How does a binder grip a surface that mixes exposed backbone, charged side chains and hydrophobic patches, spread over helices and loops? That is the problem posed by this site on 4-carboxymuconolactone decarboxylase from a Rhodospirillaceae bacterium. The binder is a nanobody of 118 residues. Every structure and every effect on binding described here comes from computation, not experiment.

Target sequence: MSDDESRKRGEAITTDMWGQTPQGNEVSQEMIDITVEHLFGDIWSRPGLNLRDRSMITVATLVVTSKETQLKVHLKGALANGLSRDEIKEMMIHLAHYGGWPCAMTGLTVAKAVFDEIDGEA

Starting nanobody: EVQLQESGGGLVQAGGSLRLSCAASGSLIRHNTVGWYRQAPGKQREVVAVIAIAGGTKYVDSVKGRFTISRDNAKNTVYLQMNSLKPEDTAVYYCNVKGVFEFFKDEWGKGTLVTVSS

In silico complex, binder last:
């Protein structure tokens, strides 16, 4: 597929998740381009898993690896892809038993910050 | 690539009312916190009102009780109802979508002029 077609698919997916497509800066722009064109445009677009399930896997990975900046972004995206707040809390409970208690507790802290932002309480 | 478009500005007498609209193509507004800002001639741009995704609102003290921000997510539009207008409300009013951290850019409209005559 051409990079142009991959870019268009990635922009559509990221716009559906966040209302915007991610943008880089002078350091990160090439990586952001790969993220939009390939990660979202070629991988997230594949029919083998739906967007909801992809968000669930992505959030779980970010919790366990303690990537808080990306976790914050992807929790918002996961809500847009159809995960509920209750499902997100249940994920953290589950992940405590497989990925460790501290990362799950941090995941709950980040989730509260996202919920507060959505609610206008931040 | 995505544009915010303000409308509803104009000339109004003190004590009057105006309703500003901010619309975007796509889903930009419904996914994000939206703000109205204003800039009077020779002054810094200041926040006027902010509305969260779920509808919570905050206002600068000088407009509380007179201005109301609202959103219609189905229309991807935010409104600013401005009542009891005063000459000091004269400014260019801008719609803003705050970018989420380092990955998303702030988006601004081109502005709509509100002039309140005494």
């Amino acid at each position: 597929m051409s990079d142009d077609e991959s870019r268009k698919r990635g922009e559509a997916i990221t716009t559906d998740m966040w209302g915007q497509t991610p943008q880089g800066n002078e350091v990160s722009q090439e990586m952001i381009d790969i993220t939009v064109e390939h990660l979202f445009g070629d991988i997230w677009s594949r029919p083998g898993l739906n967007l909801r399930d992809r968000s669930m896997i992505t959030v779980a990975t970010l919790v366990v690896t303690s990537k808080e900046t990306q976790l914050k972004v992807h929790l918002k995206g996961a809500l847009a892809n159809g995960l509920s707040r209750d499902e997100i809390k249940e994920m953290m409970i589950h992940l405590a038993h497989y990925g460790g208690w501290p990362c799950a507790m941090t995941g709950l802290t980040v989730a509260k910050a996202v919920f507060d932002e959505i609610d206008g309480e931040a | 690539e995505v544009q915010l478009q303000e409308s509803g500005g104009g000339l109004v007498q003190a004590g009057g009312s105006l309703r500003l609209s901010c619309a975007a193509s796509g889903s930009l507004i419904r996914h994000n916190t939206v703000g109205w800002y204003r800039q009077a001639p020779g002054k810094q741009r200041e926040v006027v009102a902010v509305i969260a995704i779920a509808g919570g609102t905050k206002y600068v003290d000088s407009v509380k009780g007179r201005f109301t921000i609202s959103r219609d997510n189905a229309k991807n539009t935010v409104y600013l109802q401005m009542n009891s207008l005063k000459p000091e409300d004269t400014a260019v009013y801008y719609c803003n979508v705050k970018g989420v951290f380092e990955f998303f850019k702030d988006e601004w409209g081109k502005g709509t002029l509100v002039t309140v005559s005494s």

Numbering runs sequentially along each chain, not by an antibody scheme, and residues are the binder's unless assigned to the target. Each variant is made from the incumbent, the best design so far, and compared with it.

Problem: I'm deciding whether to order the A54H variant. Is it predicted to bind better or worse than the starting design?

Solution: Worse; predicted binding drops. In CDR2, A54 rests against target I118, and their backbones share a hydrogen bond. Histidine keeps the packing and bonds to target R85, but loses the backbone bond, apparently a poor exchange.

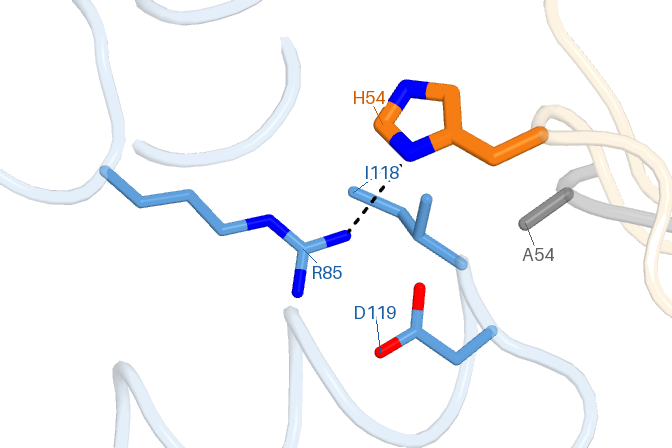
A54H beside target R85, I118 and D119, with the old side chain gray, the new one orange and target residues blue. Dashes in these pictures mark polar contacts in a single prediction; only those that persist from model to model count as bonds in the text.

Problem: How do I53T and F104I together affect the thermodynamic favourability of binding?

Solution: It is predicted to go down. I53 in CDR2 has packing and a backbone hydrogen bond with target I118, while F104 in CDR3 lies against target W18, Q20, T21 and P22. The variant cannot be placed reliably, so its contacts offer no explanation, and neither change can be blamed alone.

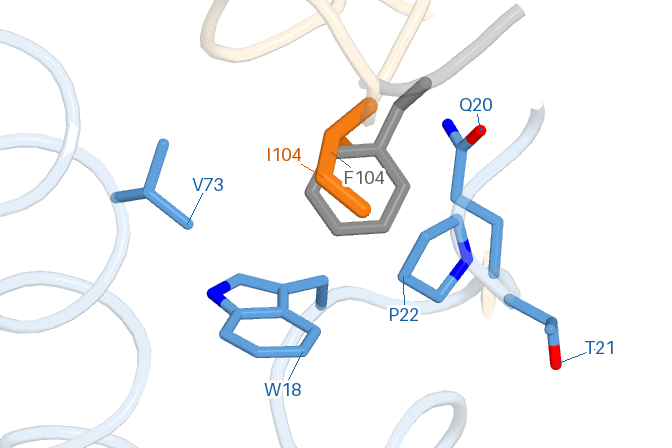
F104I with target W18, Q20, T21, P22 and V73.

Problem: Will G56T with G99L let the binder engage the target more strongly?

Solution: No, far less strongly in the model. G56 in CDR2 only grazes target D119, as G99 in CDR3 does target Q20. Glycine fits tight spaces and unusual backbone turns, which either loop may need, but without a dependable structure for the variant this is conjecture.

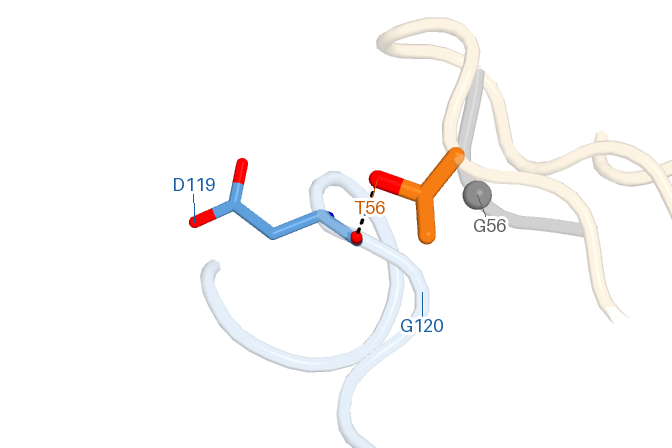
G56T with target D119 and G120.

Problem: I'm considering the I53E variant. Should I expect better or worse binding?

Solution: Better; predicted binding improves. Glutamate still packs against target I118 and, while losing the backbone bond there, forms a salt bridge with target K76. Pairing with that positive charge plausibly drives the gain. Elsewhere, K98 forms a salt bridge with target E117, V100 meets target K76 and F101 reaches target V114, while N32 loses its hydrogen bonds to target W18 and K76. I53E is carried forward.

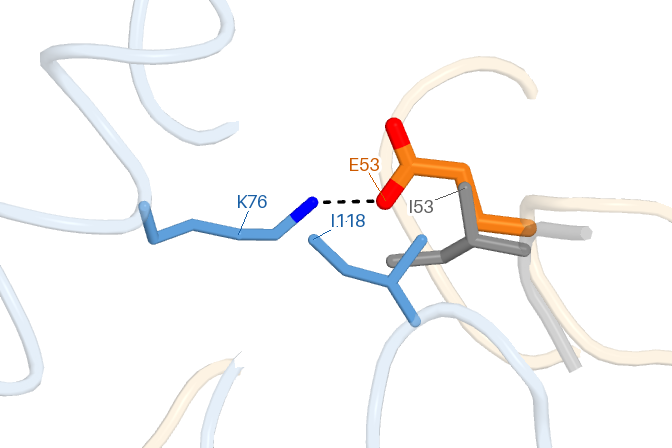
I53E with target K76 and I118.

Problem: How is the favourability of binding affected by F101V?

Solution: Computed favourability falls. The F101 ring in CDR3 spans target K72, V73, V114 and E117, whereas valine holds no lasting contact, probably for lack of reach. N32 recovers its hydrogen bonds, but K98 loses its salt bridge.

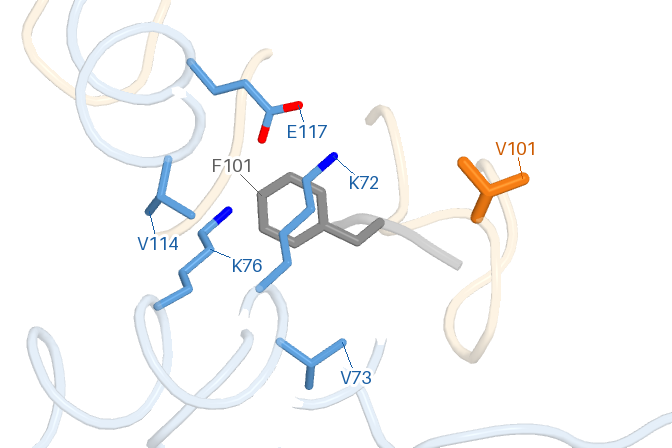
F101V with target K72, V73, K76, V114 and E117.

Problem: Will E102N give the binder a stronger hold?

Solution: No, the predicted hold is weaker. E102 in CDR3 leans on target T69, and asparagine finds no steady partner. F103 also loses its backbone hydrogen bond with target Q23, among other shifts, suggesting that the glutamate helps position the loop.

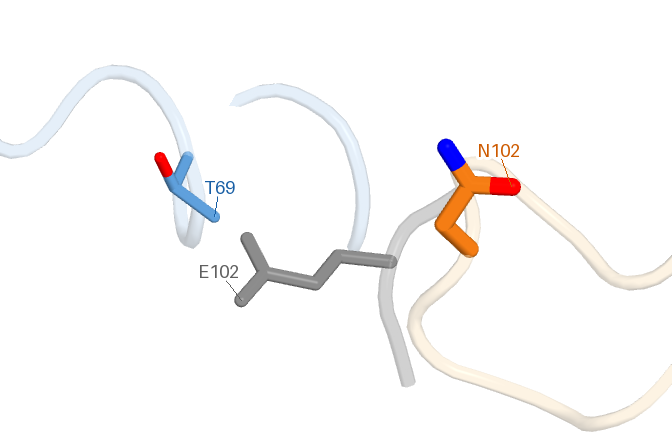
E102N with target T69.

Problem: Would an A52I variant bind better or worse than the incumbent?

Solution: Worse, according to the prediction. A52 in CDR2 sits just within reach of target residues E117 to G120. Isoleucine presses on target D119 and G120, and contacts rearrange as far away as CDR1, where S27 loses its bond to the backbone of target T15. The added bulk may alter how the whole nanobody sits.

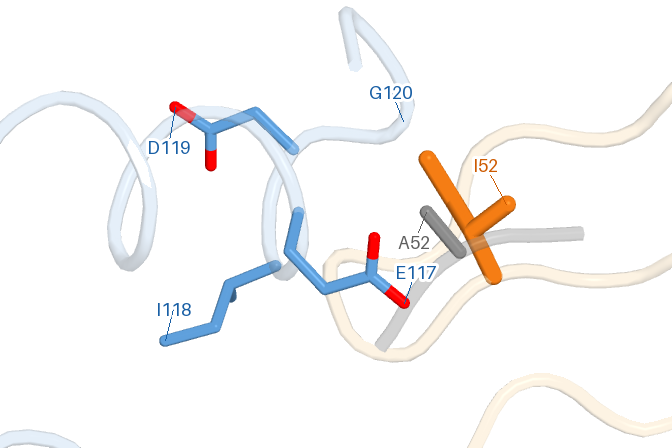
A52I with target E117, I118, D119 and G120.

Problem: What does T33S do to the thermodynamic favourability of binding?

Solution: It is essentially unaffected in the model. T33 in CDR1 only brushes target E117, so the methyl group that serine lacks probably contributes little. The salt bridge from K98 to target E117 disappears here too, suggesting that it is dispensable. The incumbent stays.

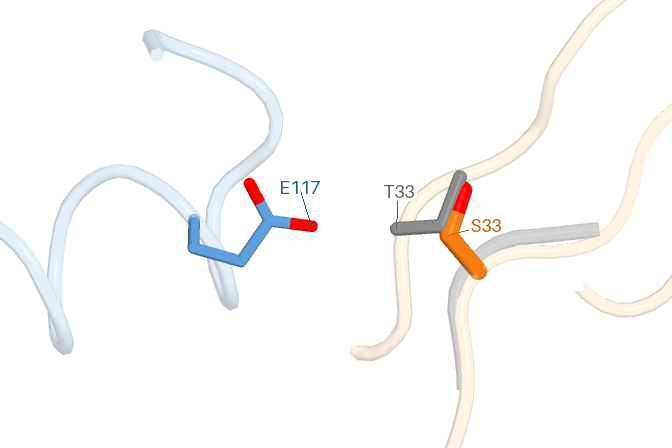
T33S with target E117.

Problem: Will A52L let the binder engage more strongly?

Solution: No, it is expected to engage less strongly. Where alanine makes only glancing contact, leucine lies against target G120, and CDR1 shifts much as it does with isoleucine. Both larger side chains fare worse, which points to limited room at position 52.

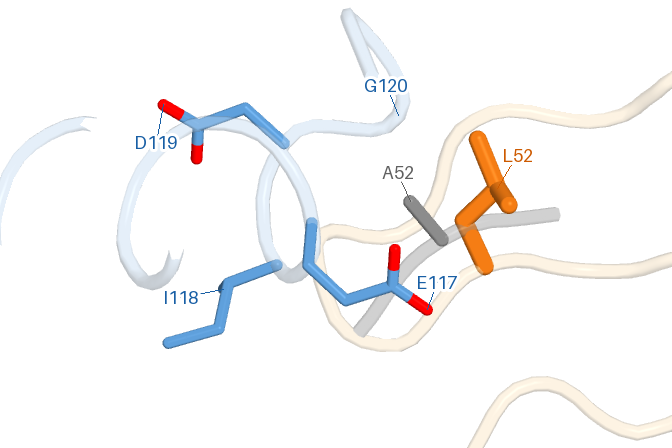
A52L with target E117, I118, D119 and G120.

Problem: I'm weighing an order for F101Y. Does it bind better or worse than the incumbent?

Solution: Neither; predicted binding is about the same. Tyrosine keeps the packing against target K72, V73 and E117 and adds a hydrogen bond to the last, while the contact with target V114 and the K98 salt bridge go. Set beside valine, this suggests that the ring matters and the hydroxyl brings no net benefit. F101 stays.

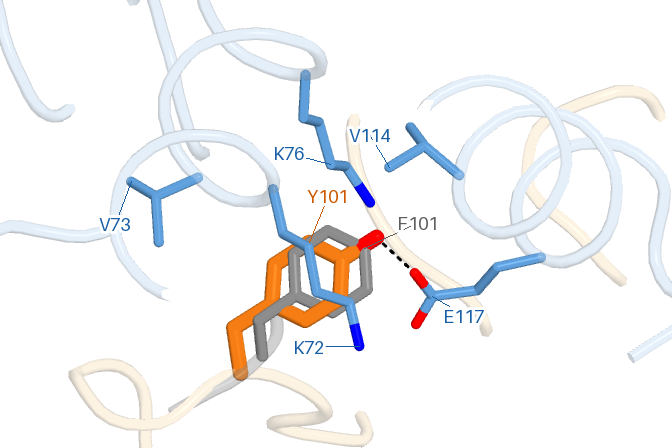
F101Y with target K72, V73, K76, V114 and E117.

Problem: How is the favourability of binding affected by S27H together with F104T?

Solution: It is predicted to go up. In CDR1, S27 hydrogen-bonds to the backbone of target T15, whereas histidine packs against target Q20, and neighbouring L28 gains a backbone bond with target G19. In CDR3, threonine gives up the phenylalanine's patch of target W18, Q20, T21 and P22, instead touching target Q23 and bonding to its backbone.

In the resulting model F101 occupies the vacated patch, so an aromatic ring still covers it. That rearrangement may help, but neither change is tested alone and neither can take the credit. Both join I53E in the incumbent.

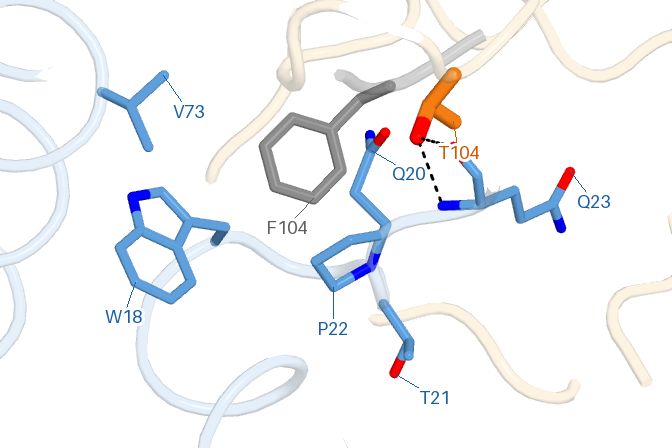
F104T with target W18, Q20, T21, P22, Q23 and V73.

Problem: Will F103Y strengthen engagement with the target?

Solution: No, modelled engagement weakens. F103 in CDR3 nestles against target G24, S28 and I32, and tyrosine retains only target S28. Its polar hydroxyl may be unwelcome near the hydrophobic target I32. A new bond from H27 to the backbone of target G19 does not appear to compensate.

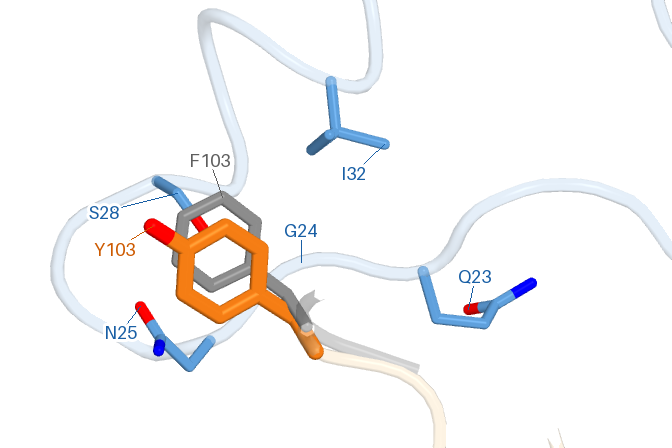
F103Y with target Q23, G24, N25, S28 and I32.

Problem: Would a variant carrying E53R and F101W bind better or worse?

Solution: Far worse; predicted binding drops sharply. Arginine still touches target I118, but replaces the salt bridge to target K76 with a like charge. Tryptophan keeps target W18, P22 and V73 and reaches target F40, while losing target Q20 and T21. Charge repulsion and an oversized ring are both plausible causes, and this variant cannot separate them.

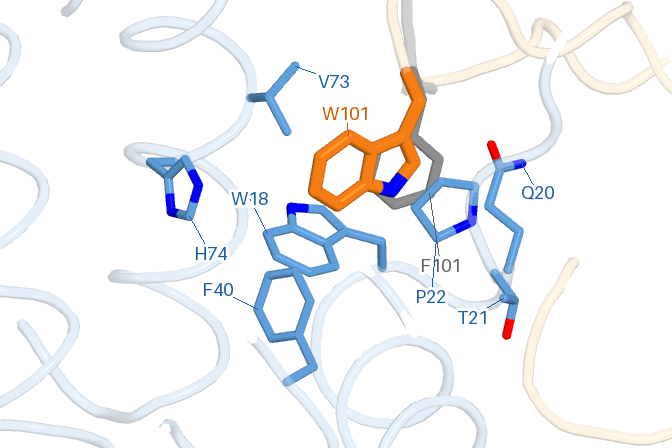
F101W with target W18, Q20, T21, P22, F40, V73 and H74.

Problem: How does F101L affect the thermodynamic favourability of binding?

Solution: It falls steeply in the model. Phenylalanine covers target W18, Q20, T21, P22 and V73, but leucine touches only target K72 and V73. K98 and V100 also lose their backbone hydrogen bonds to target Q20. Hydrophobicity alone seems insufficient; a flat ring may be what seats this stretch of CDR3.

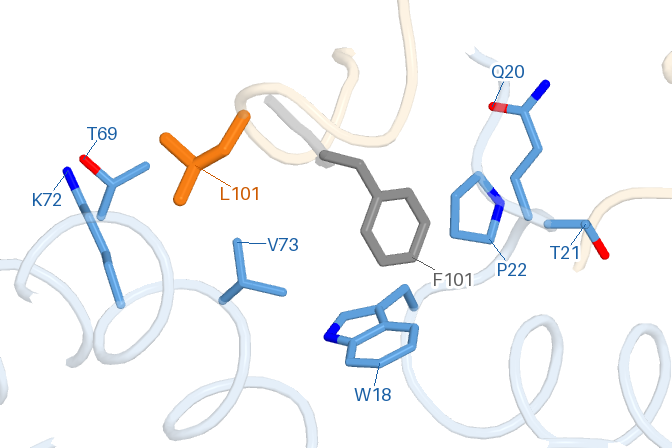
F101L with target W18, Q20, T21, P22, T69, K72 and V73.

Problem: Will F101N let the binder grip more strongly?

Solution: No, less strongly, as predicted. Of the ring's partners, small, polar asparagine keeps only target V73, and N32 loses its bond to the backbone of target W18. New hydrogen bonds, including H27 to target Q20 and E53 to target I118, may explain why the setback is smaller than with leucine.

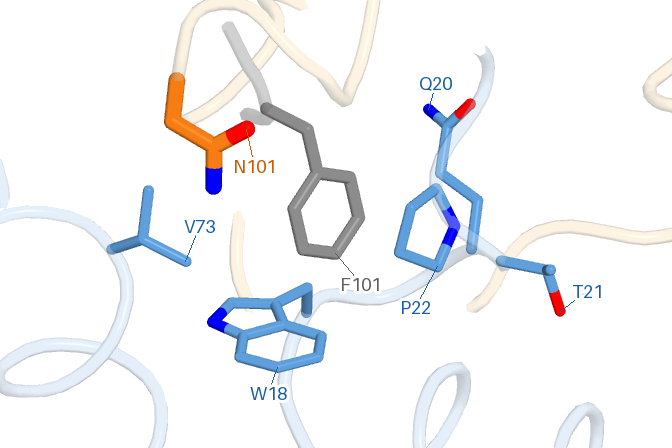
F101N with target W18, Q20, T21, P22 and V73.

Problem: I'm considering F101V on the present incumbent. Does it bind better or worse?

Solution: Far worse, by the computed result. Valine touches target W18 and V73 but leaves target Q20, T21 and P22. The bonds from N32 to target W18 and from K98 to target Q20 go as well, although F103 gains contacts. Valine seems too small to replace the ring in either of its settings.

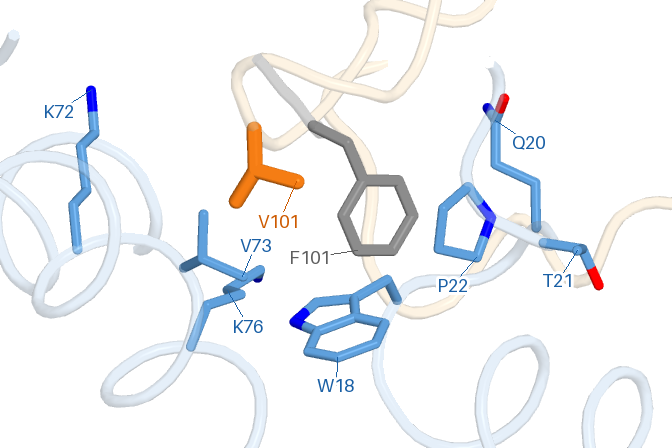
F101V with target W18, Q20, T21, P22, K72, V73 and K76.

Problem: How is the favourability of binding affected by H31R?

Solution: Predicted favourability rises. H31 in CDR1 bonds to the backbone of target D16 and lies against target W18, G19 and A80. Arginine keeps all of these but target G19, adds packing against target D16 and M17, and bonds through its own backbone to target K76. Its length probably covers more surface, and its charge may suit the acidic target D16, though no salt bridge is seen. H31R is carried forward.

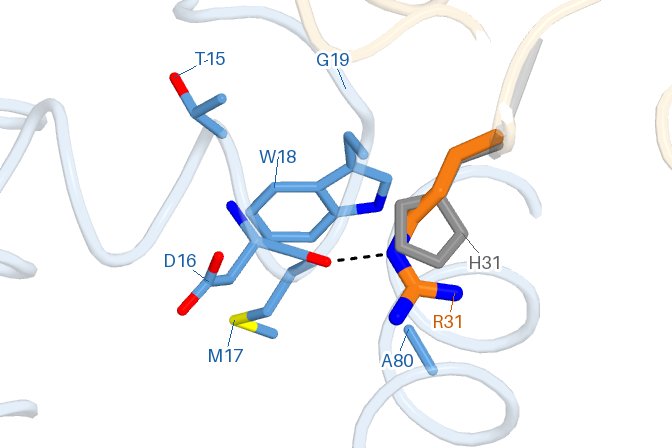
H31R with target T15, D16, M17, W18, G19 and A80.

Problem: Will R31A with G56E let the binder engage the target more strongly?

Solution: No, weaker engagement is predicted. Alanine gives up the arginine's hydrogen bonds and packing and merely skims target W18 and G19. Glutamate at 56 gains contact with target G120, while V100 parts from target K76. Losing the arginine is a likely cost, but a penalty for replacing the glycine cannot be excluded.

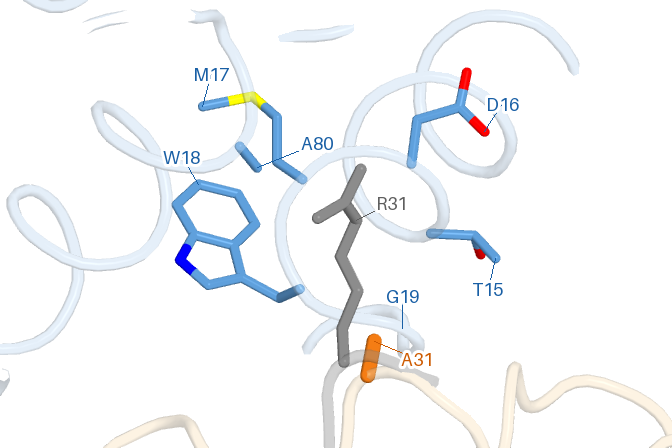
R31A with target T15, D16, M17, W18, G19 and A80.

The best design overall carries S27H, H31R, I53E and F104T. It is predicted to bind far better than the start, and its interface is modelled with confidence.

Final nanobody: EVQLQESGGGLVQAGGSLRLSCAASGHLIRRNTVGWYRQAPGKQREVVAVIAEAGGTKYVDSVKGRFTISRDNAKNTVYLQMNSLKPEDTAVYYCNVKGVFEFTKDEWGKGTLVTVSS

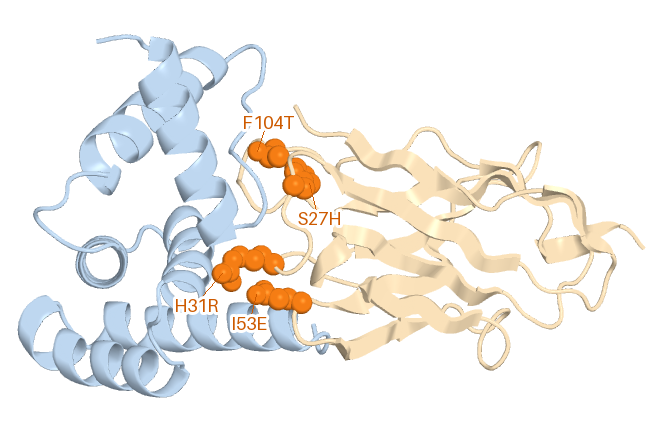
The final complex, with the target pale blue, the binder pale orange and the side chains that differ from the start as orange spheres.

What, then, does this target want? The predictions favour an acidic side chain at binder position 53 to pair with target K76, and arginine at 31 to lie along target D16, M17 and W18. They favour phenylalanine at 101, covering target W18, Q20, T21, P22 and V73; tyrosine does about as well in the earlier arrangement but is untested in the final one. Phenylalanine is also preferred to tyrosine at 103, beside target I32, and glutamate to asparagine at 102, beside target T69. Histidine at 27 and threonine at 104 are supported only as a pair. Around these side chains, hydrogen bonds to the target's backbone at D16, W18, G19, Q23, I118 and A122 complete the modelled interface.

The predictions disfavour valine, leucine or asparagine at 101, and added bulk in place of the alanines at 52 and 54. Arginine at 53, tryptophan at 101, alanine at 31 and replacement of the glycines at 56 and 99 also call for caution, though each appears only alongside another change.